Remodelling a nanobody against a Streptomyces DUF3152 domain-containing protein

The starting design was a 123-residue nanobody modelled against a DUF3152 domain-containing protein from Streptomyces. All structures and effects described here were predicted by computation, and none was tested in the laboratory. Residues are numbered sequentially along each chain, without an antibody numbering scheme.

Target sequence: MPASGPGTFTVARAGVTKSGKGEPYRVEVEDGIGVDPDRAAEDIAAILADPRGWSHGGERSFRQVTDKSAGLVVKIGTAATTDRLCGAYGLKTRGEVNCRGGEQVMVNLKRWQLGSPQFDGPVAEYRALIINHEVGHWLGRGHETCPGKGRPAPAMMQQIDGLKGCVANAWPYDAKGRYLGGPKVP

Starting nanobody: QVQLVESGGGLVQAGGSLRLSCAASGRTFFGYRTAWFRQAPGKEREFVAAVNYDGDADYADSVKGRFTISRDNAKNTVFLQMNSLKPEDTAVYYCAAARPWVPVGAAEKYKYWGQGTQVTVSS

In silico complex, binder last:
Amino acid sequence: MPASGPGTFTVARAGVTKSGKGEPYRVEVEDGIGVDPDRAAEDIAAILADPRGWSHGGERSFRQVTDKSAGLVVKIGTAATTDRLCGAYGLKTRGEVNCRGGEQVMVNLKRWQLGSPQFDGPVAEYRALIINHEVGHWLGRGHETCPGKGRPAPAMMQQIDGLKGCVANAWPYDAKGRYLGGPKVP
Amino acid sequence: QVQLVESGGGLVQAGGSLRLSCAASGRTFFGYRTAWFRQAPGKEREFVAAVNYDGDADYADSVKGRFTISRDNAKNTVFLQMNSLKPEDTAVYYCAAARPWVPVGAAEKYKYWGQGTQVTVSS
């Protein structure tokens, strides 16, 4: 997997909805990094539509677009490109983590492909955590911490730093629509 | 884009109450903070109250304890309950929206604005 790339992006077109309601978002993948933009967009759309995600059982919705109407832009890029884009917002990602800057979510290719050593689950679940965590910031939520041993780690917890006795969890809500939260932290 | 329409303004006696509504267009609204600003004649527009999607609220000191902002996400509507009204609350009240990371009182950074609704409090 490349550590750096050209900094140019391809906009995904699979899953684009021509009409309807929902928060418009766009998916972009850095060129030449071995990630198919359309496959990534399908995975992101499934995460955003999951009732355990921020859609919250259909209370909210997301609509994929390709143009400037996007109020949320999800970018998958190499560690070096992620550091550069996040750095423009004063955020230090050190080649290891994702960020939200402005209306953009910057997904580190290393996390997207490999997950995290601290997350005891399949990479697909870690991808769901990435999207839910960063979109949570886009919604104005700050970080949270483990509410207690054996409890689900909040999606807003920095689980890459350890679980603090919680069980790994990618989702802001449970199957009954209950928020899976914890104490707020800076 | 987001289109905001205020309603509920009017004339009220001091000590009375009004409830303002801000209805957003049929597009998504959950990615935005909604705020009320007000402007009296000859004065600058000032922050009144704001609410994030999750219900987290901020208030100007001059209205704390008297005004309550709330959000009904199912109706895509934000409300400002104004109690114990004073003549100095007389103003045009504006609904505005910005991303939640924008400073709450920075009116120049709010992207969307309603047309305003007049509130007049007689002594």
């Amino acid at each position: 997997m490349p550590a750096s790339g050209p900094g140019t992006f391809t906009v995904a077109r699979a899953g684009v909805t021509k009409s309807g309601k929902g928060e418009p978002y766009r998916v972009e993948v850095e060129d030449g990094i071995g990630v198919d933009p359309d496959r990534a967009a399908e995975d992101i759309a499934a995460i955003l539509a999951d009732p355990r995600g921020w859609s919250h059982g259909g209370e909210r919705s997301f609509r994929q677009v390709t143009d400037k109407s996007a109020g949320l832009v999800v970018k998958i890029g190499t560690a070096a490109t992620t550091d550069r884009l996040c750095g423009a917002y004063g955020l230090k990602t050190r080649g290891e983590v994702n960020c939200r800057g402005g209306e953009q979510v910057m997904v580190n290719l290393k996390r997207w492909q490999l997950g995290s050593p601290q997350f005891d689950g399949p990479v697909a679940e870690y991808r769901a955590l990435i999207i839910n965590h960063e979109v949570g910031h886009w919604l104005g939520r700050g970080h949270e911490t483990c509410p207690g041993k054996g409890r689900p780690a909040p999606a807003m917890m920095q689980q890459i730093d350890g679980l603090k006795g919680c069980v790994a969890n990618a989702w802001p809500y449970d199957a009954k629509g209950r928020y899976l939260g914890g104490p707020k932290v800076p | 884009q987001v289109q905001l329409v205020e309603s509920g303004g009017g004339l009220v006696q001091a000590g009375g109450s009004l409830r303002l509504s801000c209805a957003a267009s049929g597009r998504t609204f959950f990615g935005y903070r909604t705020a009320w600003f007000r402007q009296a004649p000859g004065k600058e527009r000032e922050f009144v109250a704001a609410v994030n999607y999750d219900g987290d609220a901020d208030y100007a000191d001059s209205v704390k304890g008297r005004f309550t902002i709330s959000r009904d996400n199912a109706k895509n509507t934000v409300f400002l309950q104004m109690n114990s009204l004073k003549p100095e609350d007389t103003a045009v009240y504006y609904c505005a929206a910005a991303r939640p990371w924008v400073p709450v009182g920075a009116a120049e950074k709010y992207k969307y604005w309603g047309q305003g609704t007049q509130v007049t409090v007689s002594s």

All three binding loops reached the target. In CDR1, Thr28 hydrogen-bonded to target Glu23, while Phe30 lay against target Glu23, Arg60, Ser61, Phe62 and the helix residues Trp138 and Leu139. In CDR2, Tyr53 hydrogen-bonded to target Arg60. In CDR3, Arg99 formed salt bridges with target Glu23 and Glu103, Pro100 rested on target Leu139 and Gly140, and Trp101 covered target Arg100, Gly102, Glu103 and Trp138. Each candidate carried one or more swaps and was compared with the parent sequence, meaning the best design up to that point.

With R99A, the predicted affinity for the target fell sharply. Besides its salt bridges, binder Arg99 had hydrogen-bonded to the backbone of target Gly71 and leaned on Trp138. Alanine has neither the charge nor the reach to do this, which probably explains why the candidate could not be placed reliably on the target. Arginine was kept.

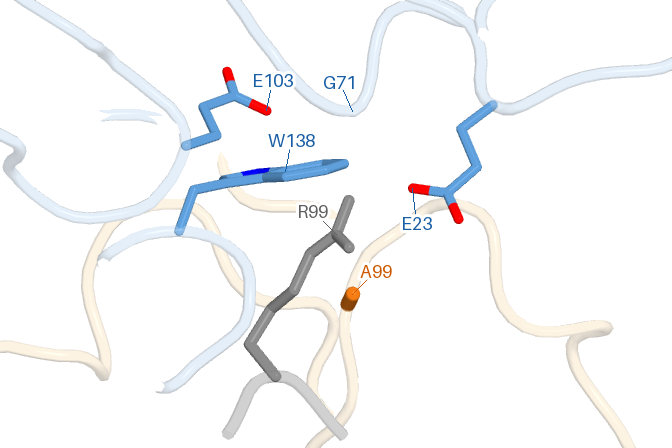
R99A beside target Glu23, Gly71, Glu103 and Trp138, with the old side chain in gray, the new one in orange and target residues in blue. These views use one predicted model apiece and draw its polar contacts as dashes; the discussion ignores those that don't recur across predictions.

Modelled engagement of the target by the T28S variant intensified, and it became the parent sequence. Binder Thr28 had bonded to the backbone and side chain of target Glu23, whereas serine only grazed Lys21, Gly22 and Glu23, so local contacts did not explain the gain. Elsewhere, binder Tyr53 reached target Leu139 and binder Asp54 formed a salt bridge with target Arg141. Removing the threonine methyl group may have let the nanobody settle differently.

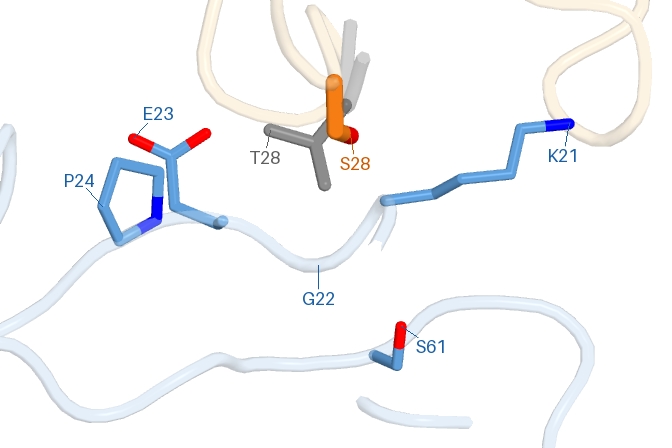
T28S with target Lys21, Gly22, Glu23, Pro24 and Ser61.

Binding was modelled for Y53V+R99Y, which hurt it badly and left no dependable binding position. Valine removed the ring that had lain on target Arg60 and Leu139, and tyrosine removed the positive charge facing target Glu23 and Glu103. The result agreed with R99A, although either swap could have contributed. Both were discarded.

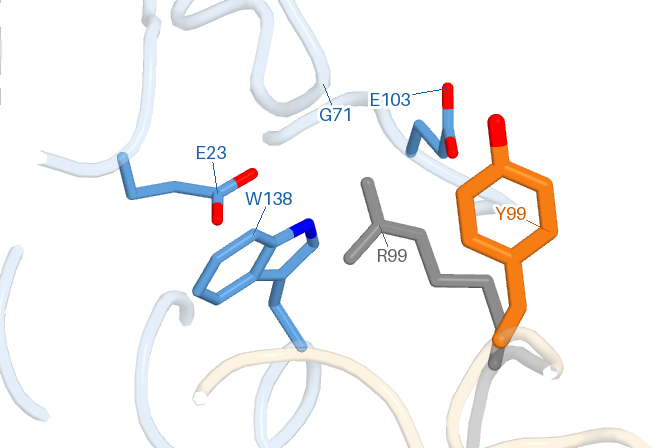
R99Y, laid onto the earlier design's pose, with target Glu23, Gly71, Glu103 and Trp138.

The computed effect of G31A+Y53F was an improvement over the parent sequence, and both swaps were carried forward. Binder Gly31 had hardly met the target, but the alanine methyl group sat against Glu23 and Trp138. Phe53 kept the tyrosine's contacts with target Arg60 and Leu139 and added Trp54 and Arg141. A ring without a hydroxyl plausibly suits this surface, where arginine side chains can lie flat against it. Binder Ser28 also closed on target Glu23, and binder Asp56 paired with target Lys184. The credit could not be divided between the swaps.

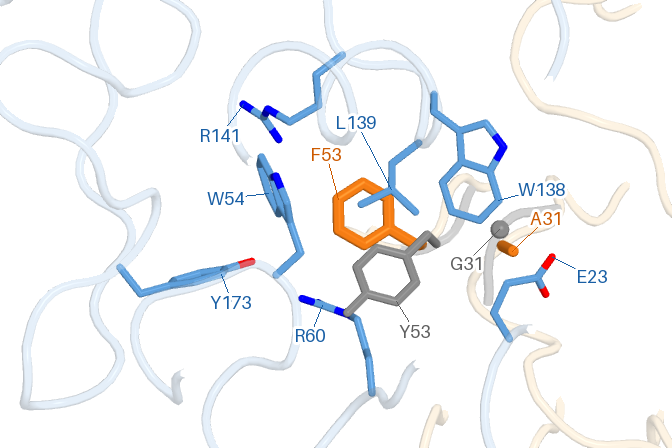
G31A+Y53F with target Glu23, Trp54, Arg60, Trp138, Leu139, Arg141 and Tyr173.

S28F+F53Y was expected to weaken the complex, and the parent sequence stood. Phe28 spread over target Gly22, Glu23 and Pro24 but gave up the serine's hydrogen bond to the Glu23 backbone. Tyr53 shifted to target Glu59 and Arg60, leaving Trp54, Leu139 and Arg141. Binder Phe30 gained contact with target Trp138, which apparently did not offset these losses.

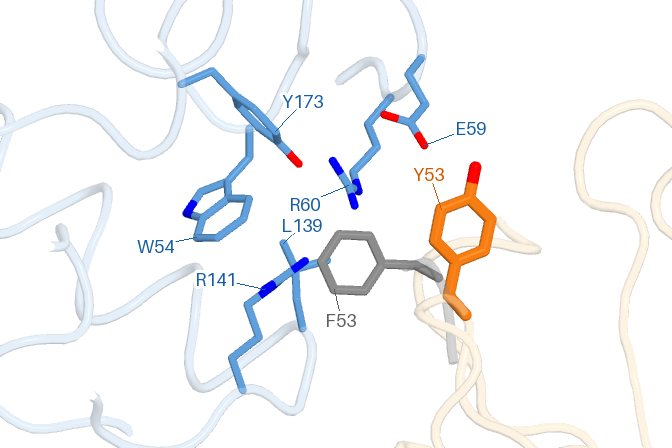
F53Y with target Trp54, Glu59, Arg60, Leu139, Arg141 and Tyr173.

As a result of Y32F+W101Y, predicted affinity was gained, and this candidate became the parent sequence. Binder residue 32 only brushed target Glu23, before and after. The smaller ring of Tyr101 still covered target Arg100, Gly102 and Trp138 but no longer met Glu103. Binder Arg99 lost its bonds to target Gly71 and Glu103, and binder Arg27 came near the like charge of target Arg63. These contacts offered no clear reason for the gain, but they suggested that Glu103 was a dispensable partner.

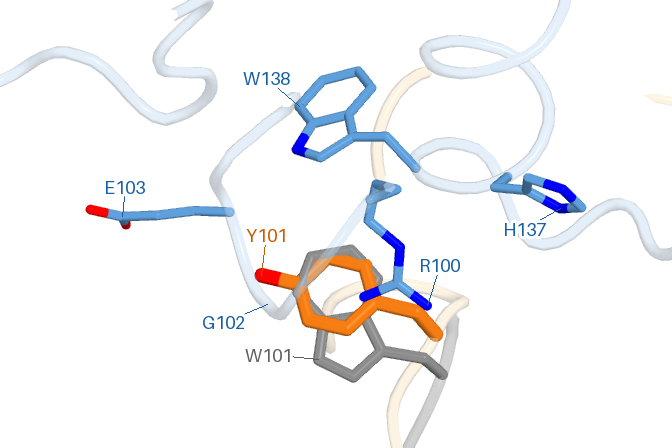
W101Y with target Arg100, Gly102, Glu103, His137 and Trp138.

With F53Y+A57T+G105P, computed affinity dropped steeply, and no trustworthy complex emerged. The first swap restored a hydroxyl to the ring resting on target Trp54, Arg60 and Leu139. Binder Ala57 and Gly105 had made no lasting contact, but replacing a flexible glycine with proline could have distorted CDR3. The cause remained unresolved, and all three swaps were dropped.

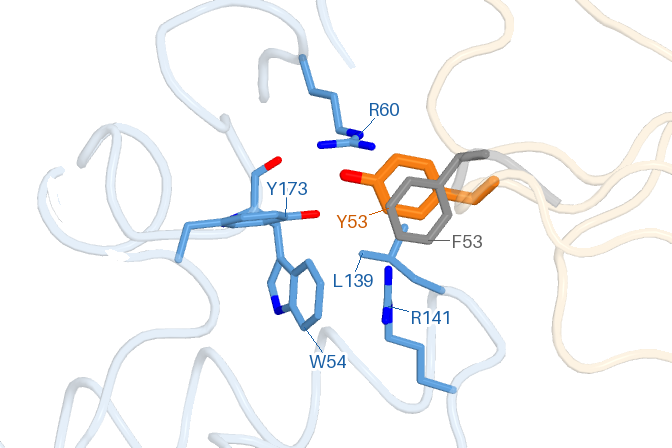
F53Y with target Trp54, Arg60, Leu139, Arg141 and Tyr173.

Predicted engagement by the T34M+D56Q variant persisted essentially unchanged, so the parent sequence was retained. Binder residue 34 stayed out of the interface, and Gln56 replaced the aspartate's salt bridge to target Lys184 with a hydrogen bond. In CDR1, Arg27 left target Arg63 to pair with Glu23, while Ser28 lost its packing and side-chain bond to that glutamate. The gains and losses may have cancelled.

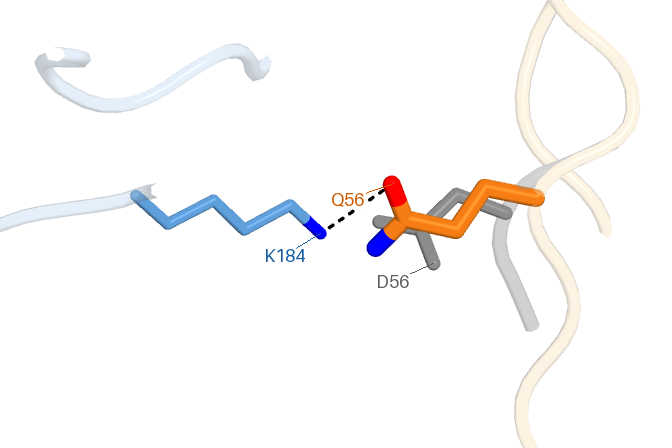
D56Q with target Lys184.

Modelling of S28T+F30L showed that it hurt binding severely, and it was set aside. Thr28 still touched target Glu23 but made none of the serine's hydrogen bonds. Binder Phe30 had spanned target Glu23, Arg60, Ser61, Phe62 and Leu139, whereas leucine merely skimmed Glu23 and Glu59. Leucine is also hydrophobic, so the lost packing suggested that the site needed the flat shape of a ring, though the threonine may have shared the blame.

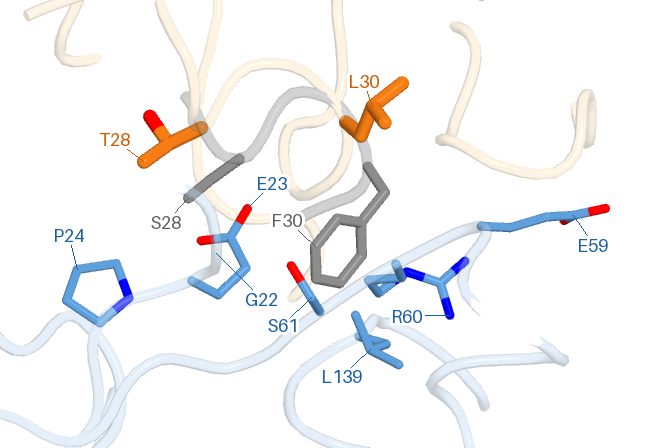
S28T+F30L with target Gly22, Glu23, Pro24, Glu59, Arg60, Ser61 and Leu139.

The predicted effect of S28A+Y101S was a large reduction in engagement, with no reliable placement on the target. Alanine removed the hydroxyl with which binder Ser28 had bonded to target Glu23. Serine at 101 removed the ring covering target Arg100, Gly102 and Trp138, a surface that both tryptophan and tyrosine had been able to span. Either loss might have been decisive, and neither swap was kept.

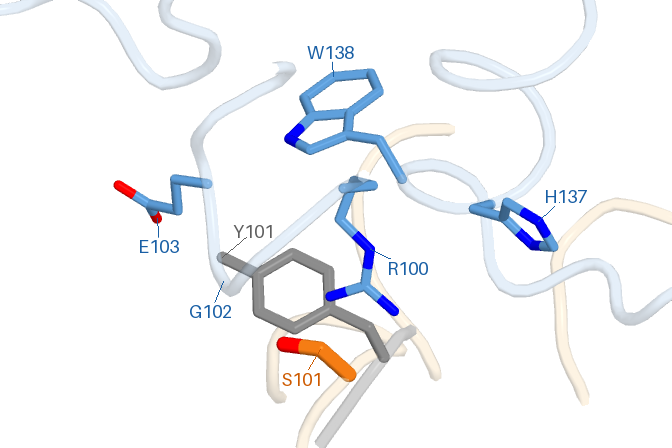
Y101S with target Arg100, Gly102, Glu103, His137 and Trp138.

F30Y+F53Y was expected to weaken the complex greatly, and it too gave no convincing binding position. Each swap added only a hydroxyl, to the two binder rings that shared target Arg60 and Leu139. A hydroxyl in a close-packed site needs both room and a bonding partner, and one or both sites may have lacked these. Since the starting design had accommodated Tyr53, position 30 was a reasonable suspect. The phenylalanines stayed.

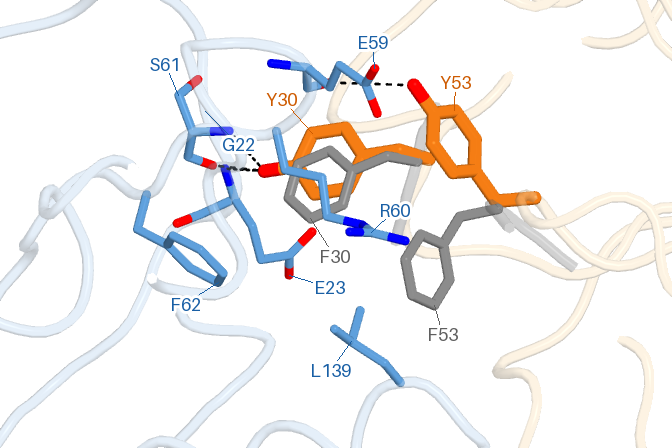
F30Y+F53Y with target Gly22, Glu23, Glu59, Arg60, Ser61, Phe62 and Leu139.

As a result of D56Q alone, predicted affinity was neither gained nor lost, and the parent sequence remained. Gln56 again hydrogen-bonded to target Lys184, and binder Arg27 again paired with target Glu23 as Ser28 loosened its hold. Lys184 thus appeared to accept a neutral polar partner about as well as a charged one. The likeness to T34M+D56Q also implied that Met34 had done little.

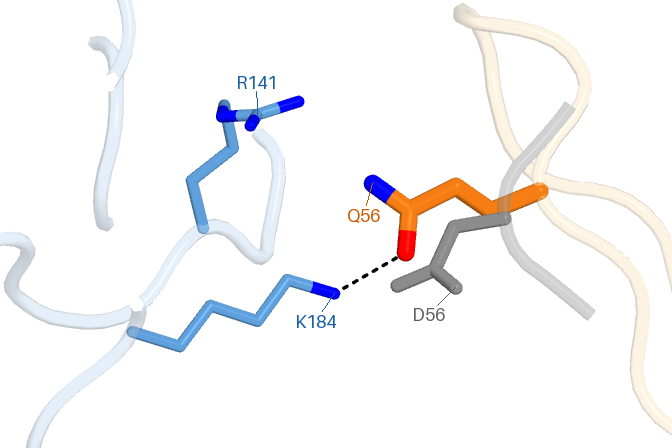
D56Q with target Arg141 and Lys184.

With R27L+T34M+D56Q, the modelled affinity rose, and all three swaps entered the parent sequence. Because T34M+D56Q had been neutral on the same background, the gain pointed to R27L. Binder Arg27 had hydrogen-bonded to the backbone of target Gly20 but lay close to the positive charge of Arg63. Leucine made no persistent contact, so it probably helped by removing that repulsion. It also could not compete for target Glu23, and Ser28 kept its bonds there. Met34 remained outside the interface, and Gln56 bonded to target Lys184.

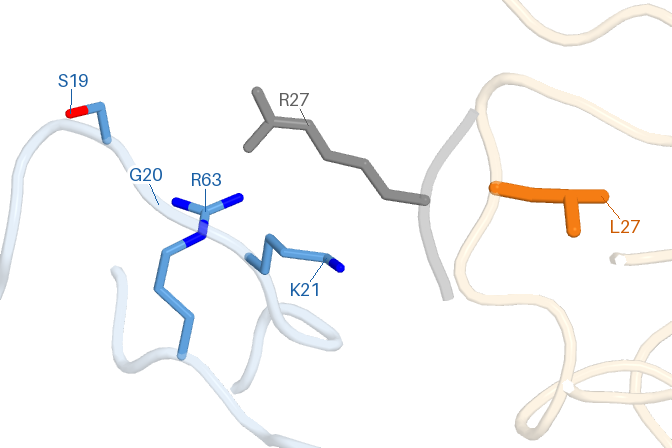
R27L with target Ser19, Gly20, Lys21 and Arg63.

Computed engagement by the D54G variant waned markedly, and the aspartate was kept. Glycine abolished the salt bridge from binder Asp54 to target Arg141, and the neighbouring binder Phe53 lost its contact with the same arginine. The charge pair may therefore have also held Arg141 against the ring. Its loss was far more costly than that of the salt bridge at binder position 56, although glycine could have loosened CDR2 as well.

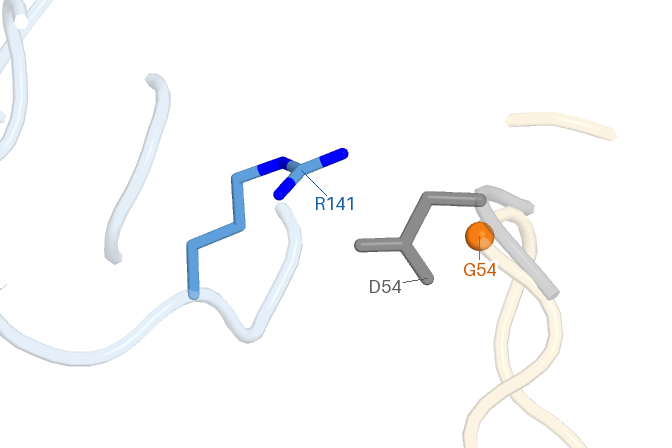
D54G with target Arg141.

Binding was computed for F30V, which hurt it heavily and left the nanobody without a credible position. Short, branched valine presumably could not bridge target Glu23, Arg60, Phe62 and Leu139 as the ring had. This single swap showed directly that the predictions depended on binder Phe30, which was retained.

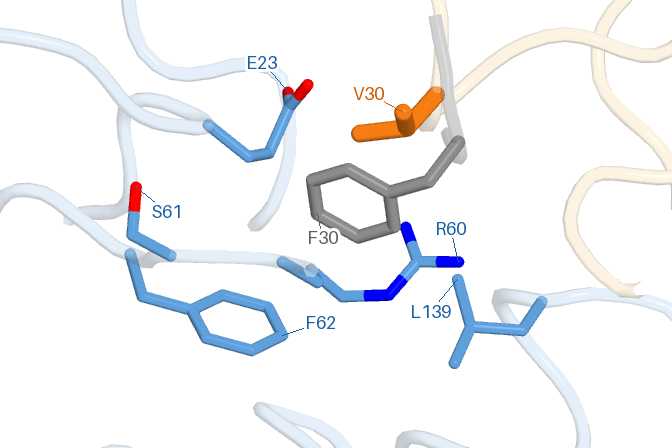
F30V with target Glu23, Arg60, Ser61, Phe62 and Leu139.

The modelled effect of F30W+A31M was much poorer engagement, and the candidate was not adopted. Binder Trp30 lay on target Arg60 and Ser61 but lost Glu23, Phe62 and Leu139. Met31 kept the alanine's contacts and added target Leu139. Farther away, binder Phe53 parted from target Arg141 and binder Pro100 from target Gly140, as though the added bulk of one or both swaps had pushed the surfaces apart.

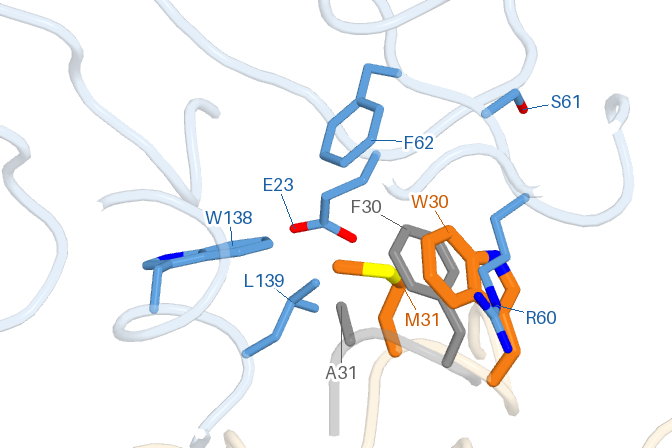
F30W+A31M with target Glu23, Arg60, Ser61, Phe62, Trp138 and Leu139.

The best design overall was therefore the one formed by R27L+T34M+D56Q, which differed from the start by R27L+T28S+G31A+Y32F+T34M+Y53F+D56Q+W101Y. It was predicted to bind far better than the starting nanobody, and its interface was modelled with confidence.

Final nanobody: QVQLVESGGGLVQAGGSLRLSCAASGLSFFAFRMAWFRQAPGKEREFVAAVNFDGQADYADSVKGRFTISRDNAKNTVFLQMNSLKPEDTAVYYCAAARPYVPVGAAEKYKYWGQGTQVTVSS

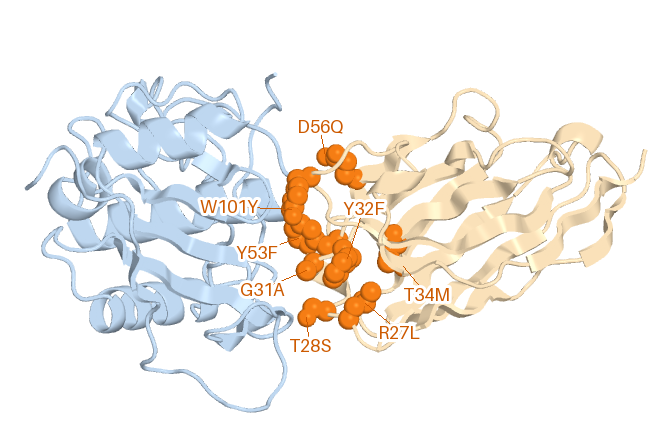
The whole final complex, with the target in pale blue, the binder in pale orange and the side chains that differ from the start as orange spheres.

For this target, the predictions favored aromatic rings arranged around the helix residues Trp138 and Leu139. They favored phenylalanine at binder position 30, against target Arg60, Phe62 and Leu139, and again at 53, against target Trp54, Arg60, Leu139 and Arg141. Tyrosine at 101 covered target Arg100, Gly102 and Trp138, while a small alanine at 31 and proline at 100 completed the packing. The favored polar anchors were binder Arg99 and Ser28 on target Glu23, and binder Asp54 on target Arg141. Position 56 accepted aspartate or glutamine opposite target Lys184.

The predictions argued against removing the charge at binder position 54 or 99, and against a positive charge at 27, near target Arg63. Every candidate that replaced Phe30 fared much worse, whether the substitute was smaller, larger or more polar. Candidates with tyrosine restored at 53, serine at 101 or a replacement for Ser28 also fared worse, but these swaps always came with others, so the case against each was less certain.